The target was an HRDC domain-containing protein from Pseudomonadota.

Target sequence: MSRRQAGHFDDPDSERLWEALRSCRRRIAEEQGVPPYVIFHDTTLMAMVEARPRSLSEMSGISGVGARKLELYGGEFIAAIAEHEIGYEDPP

Starting minibinder sequence: MAEEAQREAFREYMRAERMIESGSGDREALRILRRLRRKYKNMKGISRSNRVAFLLLIRLAIRRIREQQQ

Modelled complex:
Amino acid sequence: MSRRQAGHFDDPDSERLWEALRSCRRRIAEEQGVPPYVIFHDTTLMAMVEARPRSLSEMSGISGVGARKLELYGGEFIAAIAEHEIGYEDPP
Amino acid sequence: MAEEAQREAFREYMRAERMIESGSGDREALRILRRLRRKYKNMKGISRSNRVAFLLLIRLAIRRIREQQQ
């Protein structure tokens, strides 16, 4: 195994999504002037990679996503996931 | 952060999402989503990233409705 890494995935597609979600979190955190964990913890983002919610309703079922965080940030993370699944699968 | 307008838009979006999931309110969901798209394009006091993300979310929901109708 080889590399260290917090919450990484072996599957390349999941690793790309993981990186996208962390980038999304970082962007929001910078805009609001808070540490990234205030937005979502790593474990919550990893759960999003596993579940791949496509709607706010589905995201609400993920551990670590409470009603307030869903309202505040859920849309941006659903959009990031959807963008990964649909818009950027450009042909090799 | 979200102001009153963002909270209202969130509620309307969630309502449209439920209509899509039920399959019985697609026409009304589509009307809600189109209205939200216009509102979010002109909404003041939101970050650029939030605007772009929510507009994309709305567009994808509209696409889902159209795909279900085919």

All structures and binding outcomes here were computed from models of the complex, and none was measured.

The first trial, A53F, was predicted to be strongly deleterious relative to the starting design, which served as the initial template. A53, in the binder's third helix, packed against target E76. With phenylalanine there, the binder could not be placed reliably on the target, suggesting that the site had too little room for an aromatic ring.

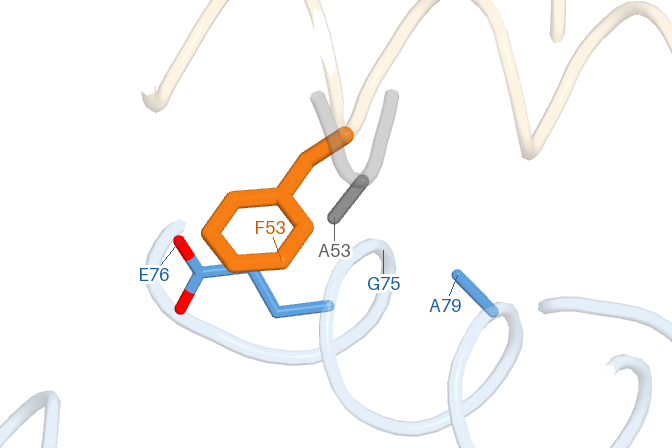
A53F near target G75, E76 and A79, with the old side chain in gray, the new one in orange and target residues in blue. The close-ups each come from a single predicted structure, whose polar contacts are dashed; the description keeps to bonds found in a majority of the models.

A53E was also predicted to be strongly deleterious, and again no dependable complex emerged. Glutamate is longer than alanine and would have brought a negative charge up to target E76, so crowding and repulsion were both plausible causes.

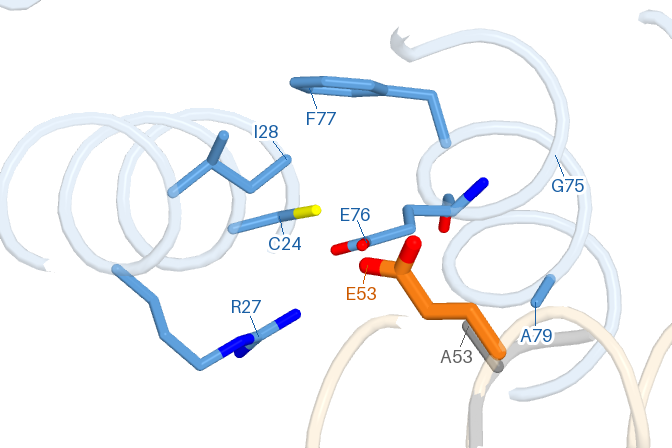
A53E laid onto the template's pose, with target residues including R27, G75, E76 and A79.

For E21L, the prediction was strongly beneficial. This position in the first helix only grazed target S55 and S57, whether it held glutamate or leucine, so its own contacts did not explain the gain. Elsewhere, binder F54 began to pack against target L56. Removing a charge from the rim may have helped the neighboring hydrophobic surfaces settle together. This design became the template.

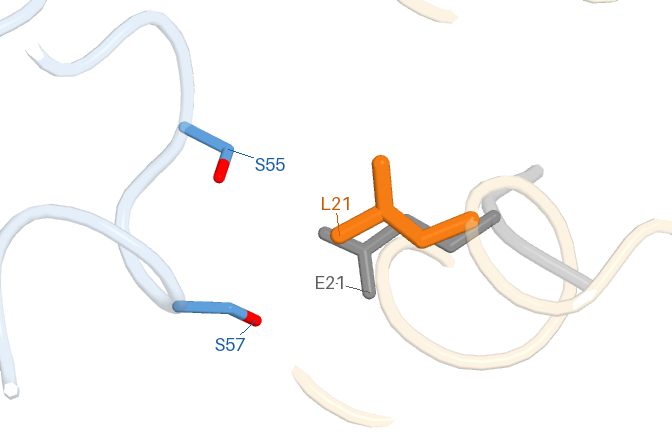
E21L beside target S55 and S57.

On the new template, A53D was predicted to be strongly deleterious. The alanine's packing against target E76 gave way to an uncertain binding mode. Aspartate is shorter than glutamate, but it carries the same charge and is poorly suited to a helix, either of which could have mattered.

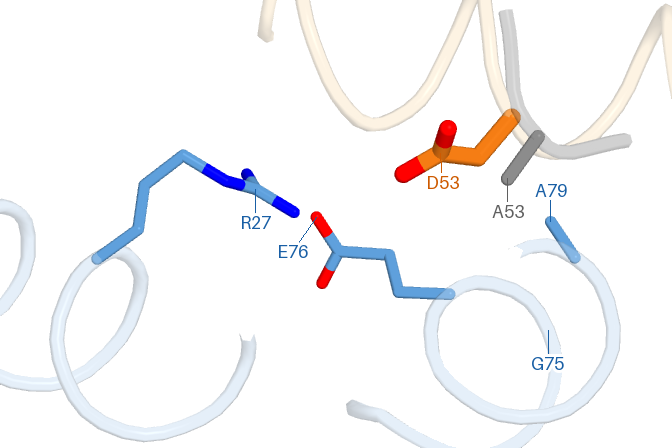
A53D with target R27, G75, E76 and A79.

The substitution R63E was predicted to be highly deleterious. Neither residue made a lasting contact with the target from this part of the third helix, yet binder F54 lost its packing against target L56 and G75, and binder L57 lost target A79. The charge reversal seemed to act indirectly, perhaps by shifting how the helix sat.

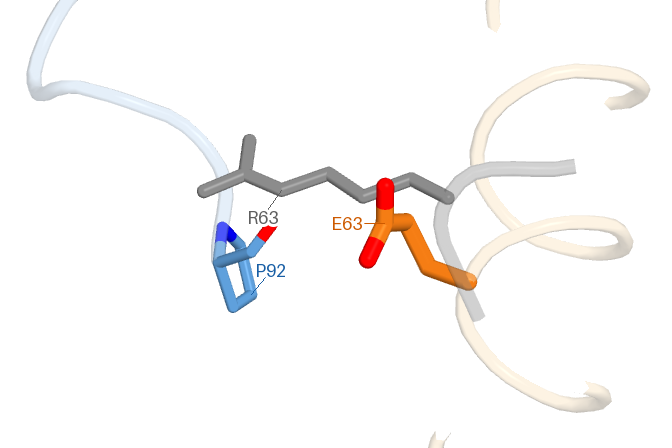
R63E with target P92.

Together, L21V+R63N were predicted to be strongly deleterious. Valine lost the leucine's light touch on target S55 and S57, while position 63 stayed out of contact. Binder L60 gained packing on target A82, but binder F54 again came away from target L56, and binder L57 from target A79. The resemblance to R63E hinted that the arginine mattered, although this trial could not separate the substitutions.

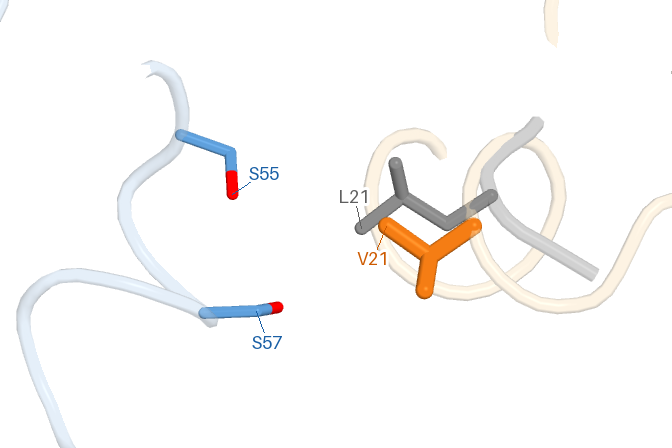
L21V beside target S55 and S57.

S49G was predicted to be beneficial. In the template, this serine near the start of the third helix formed a hydrogen bond with target E76, which the glycine merely brushed. Losing a hydrogen bond did not account for an improvement, though a smaller, more flexible residue may have let the end of the helix fit more comfortably. S49G was carried forward.

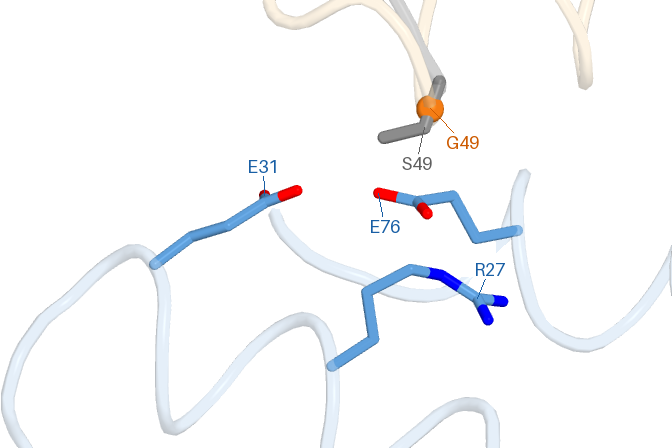
S49G with target R27, E31 and E76.

The pair F10V+M14N was predicted to be severely deleterious. In the binder's first helix, F10 had packed against target L56, L70 and E71, and M14 against the same target leucine. The variant had no trustworthy pose. Shrinking one side chain and making the other polar probably stripped away much of the hydrophobic cover over this patch, but their separate effects were unknown.

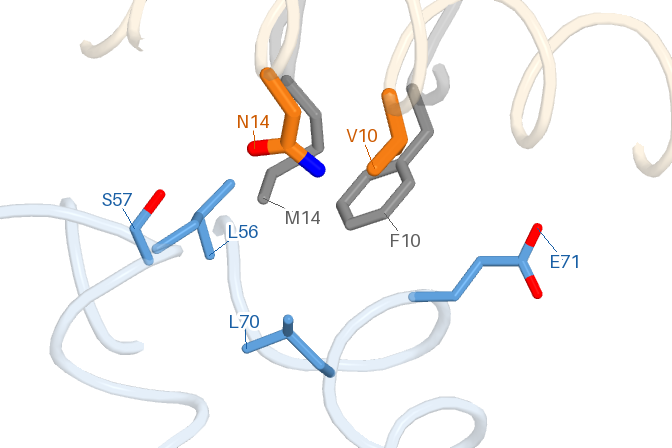
F10V+M14N laid onto the template's pose, with target L56, S57, L70 and E71.

R7K+M14R was likewise predicted to be strongly deleterious. Binder R7 had packed against target E71 and formed a salt bridge with it, while lying near the like-charged target R68. Binder M14 had rested on target L56. The variant could not be docked with confidence. Lysine kept the charge at position 7, so putting arginine against a leucine looked the more disruptive change, though neither was tested alone.

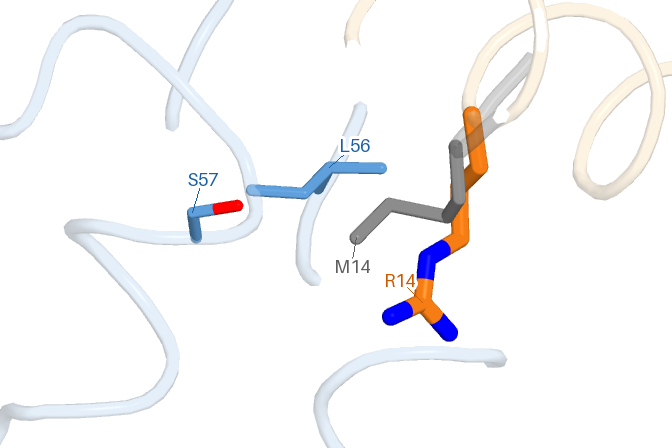
M14R beside target L56 and S57.

With A53G, the prediction was strongly deleterious. Glycine removed the methyl group that packed on target E76, and the complex was no longer well defined. Bulk and charge could not explain this result. Taken together, the substitutions at position 53 suggested a need for a side chain small enough to fit, yet able to pack and support the helix.

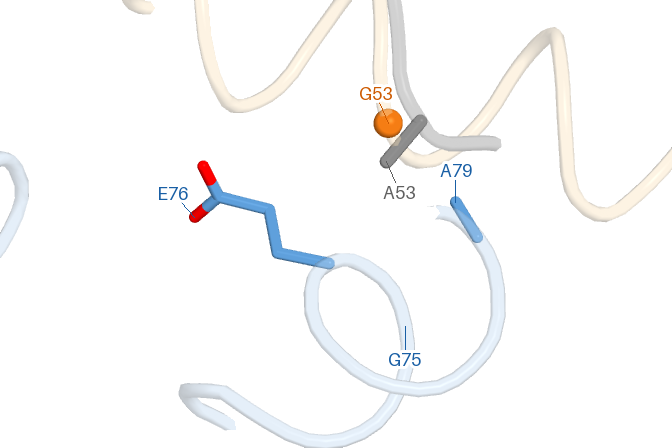
A53G with target G75, E76 and A79.

N50R was predicted to be beneficial. The asparagine, early in the third helix, had only skimmed target L72 and E76, whereas arginine reached the backbone of target E71 and formed a hydrogen bond. Its length and positive charge probably suited this glutamate-bearing stretch of the target. The template now included N50R.

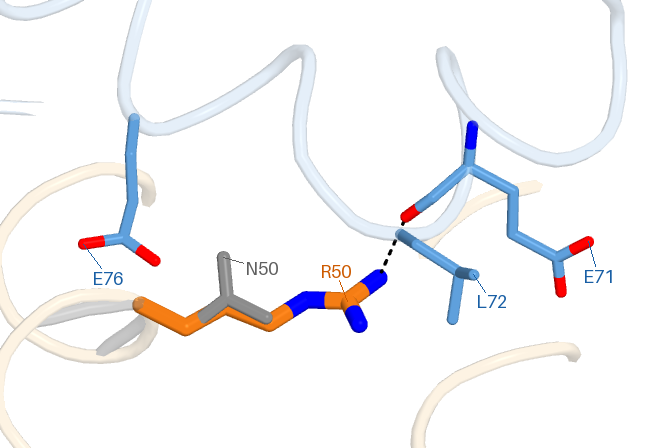
N50R with target E71, L72 and E76.

The trial of Y13H gave a strongly deleterious prediction. Both rings packed against target L56 from the first helix, so the contact itself survived and offered no clear explanation. Histidine is smaller and more polar than tyrosine, and may have shielded the leucine less well.

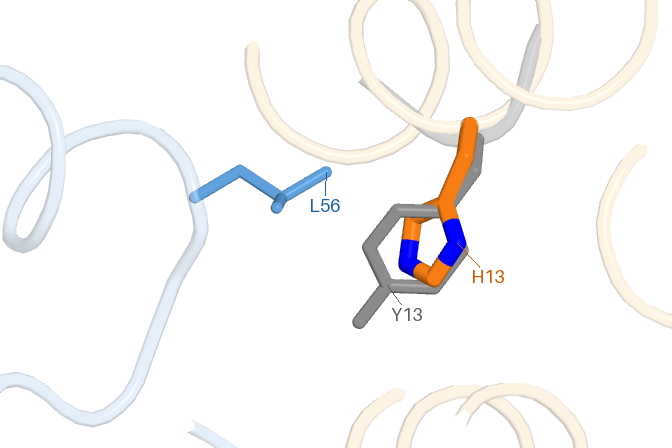
Y13H against target L56.

R7A was predicted to be neutral, and the template kept its arginine. R7 packed against target E71 in this template, and alanine left only a glancing contact, at no evident cost. Position 7 therefore seemed dispensable, which added to the suspicion that M14R had caused the earlier loss with R7K+M14R.

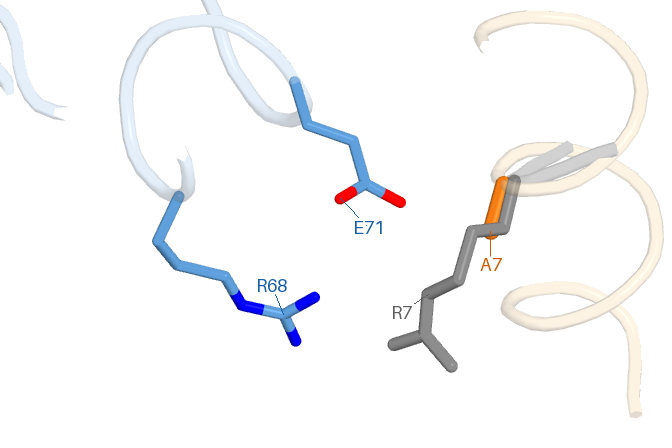
R7A with target R68 and E71.

E17T was predicted to be strongly deleterious. From the first helix, E17 packed against target S55 and L56 and formed hydrogen bonds to the backbone of target L56 and S57, as well as to the S57 side chain. With threonine, no reliable pose was found. A carboxylate is well suited to exposed backbone NH groups at the start of a helix, and the short, uncharged threonine probably could not reach them or take over that role.

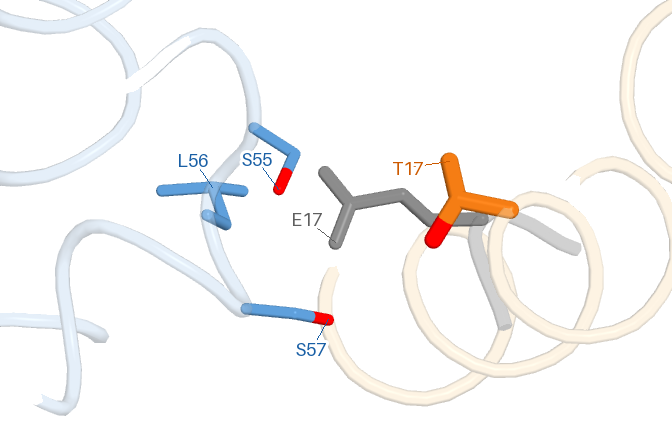
E17T laid onto the template's pose, with target S55, L56 and S57.

The substitution K39L was predicted to be neutral and was not retained. This position lay in the binder's second helix, where neither lysine nor leucine engaged the target. That was consistent with the small consequence of trading a charge for a hydrophobic group.

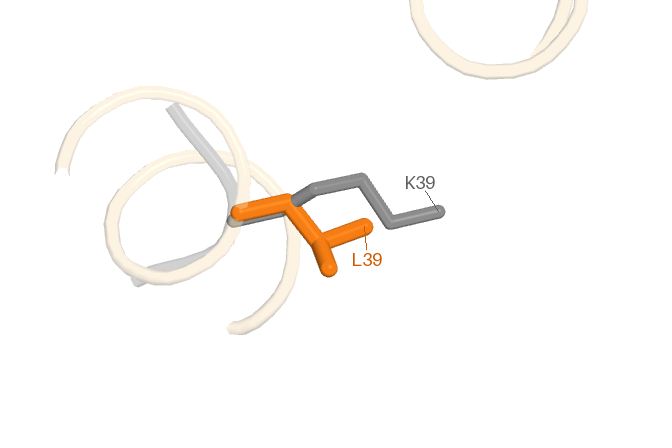
K39L, with no target residue close enough to be drawn.

For L57S, the predicted effect was severely deleterious. Binder L57, in the third helix, lay against target G75, I78 and A79, and the serine variant had no convincing placement. The small glycine and alanine presumably left room for a leucine to nestle against the target helix, a nonpolar space that a short, polar serine could not fill.

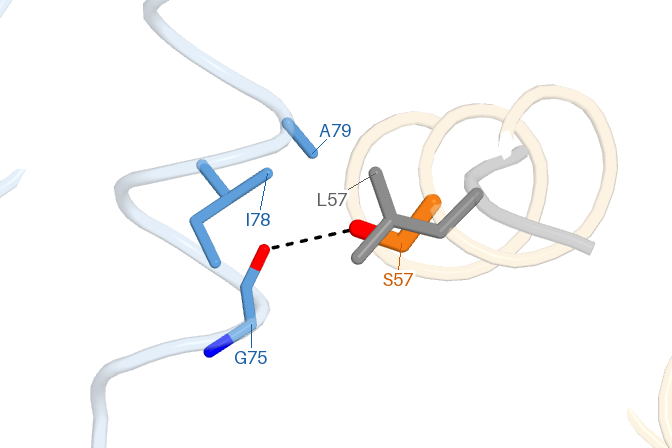
L57S with target G75, I78 and A79.

V52R+F54Y was predicted to be beneficial. Both positions lay in the third helix. V52 had made no persistent contact, whereas R52 formed a salt bridge with target E83. Y54 kept the phenylalanine's packing on target G75 but lost that on target L56. The new charge pair was a plausible source of the gain, but neither substitution was tried alone. Both entered the template.

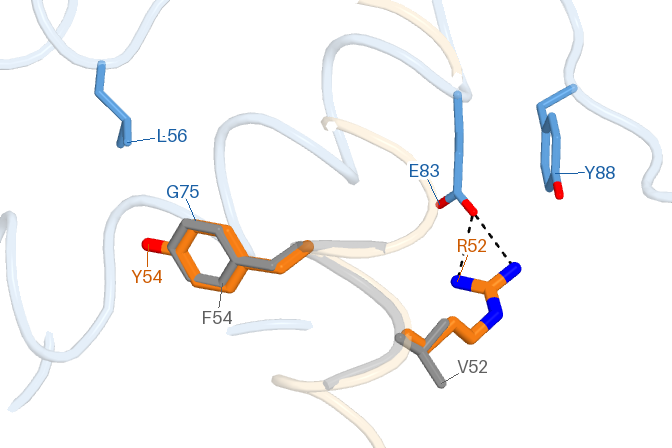
V52R+F54Y with target L56, G75, E83 and Y88.

L56V in the binder was predicted to be strongly deleterious. This third-helix leucine had packed against target A79 and E83, and valine no longer held contact with either. Although still hydrophobic, valine is shorter and less favorable in a helix, so the loss probably reflected reach and shape.

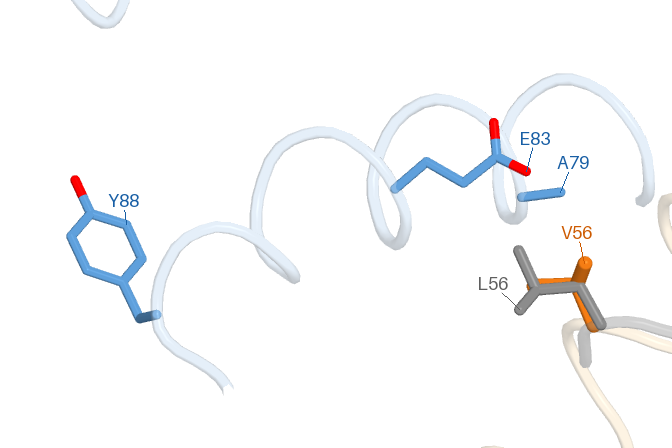
Binder L56V with target A79, E83 and Y88.

R59P was predicted to be neutral, leaving the template unchanged. Neither side chain made a sustained contact with the target, although binder R64 came close to the like-charged target R54 in the variant. Proline usually disturbs a helix, so a neutral binding prediction here was weak evidence that the fold would tolerate it.

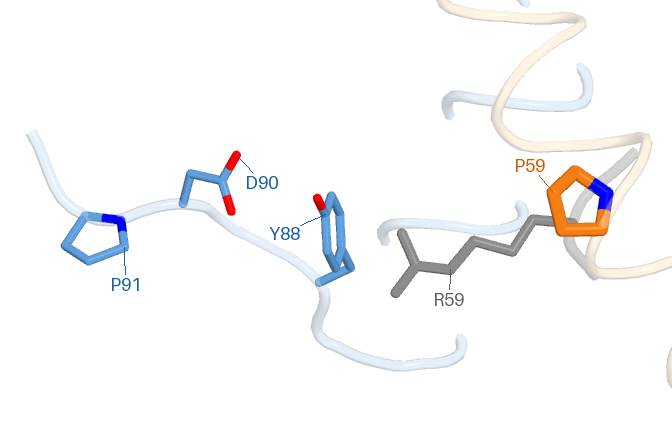
R59P with target Y88, D90 and P91.

The best design overall carried E21L+S49G+N50R+V52R+F54Y. It was predicted to bind far better than the starting design, with a confidently modelled interface.

Final sequence: MAEEAQREAFREYMRAERMILSGSGDREALRILRRLRRKYKNMKGISRGRRRAYLLLIRLAIRRIREQQQ

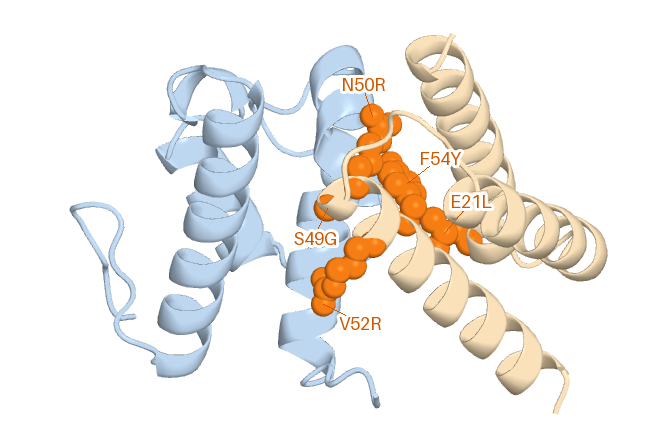
The final complex, with the target in pale blue, the binder in pale orange and the side chains that differ from the start as orange spheres.

The predictions favored a binder that gripped this target with two helices. On the first, large hydrophobic or aromatic side chains at F10, Y13 and M14 covered target L56, while the carboxylate of E17 bonded to the target backbone at L56 and S57. On the third, position 53 needed alanine against target E76, an aromatic ring at 54 lay over target G75, and leucines at binder positions 56 and 57 spanned target G75, I78, A79 and E83. Binder L60 extended that packing to target I86.

Around this core, the models preferred leucine at binder position 21, glycine at 49 and arginine at 50, which reached the backbone of target E71. Arginine at 52, facing target E83, was favored in combination with tyrosine at 54. Binder positions 7 and 39 appeared tolerant. The predictions argued against bulky, acidic or glycine replacements for A53, against shortening E17 or the interface leucines, against smaller or more polar residues over target L56, and against reversing the charge of binder R63, even though it made no stable contact of its own.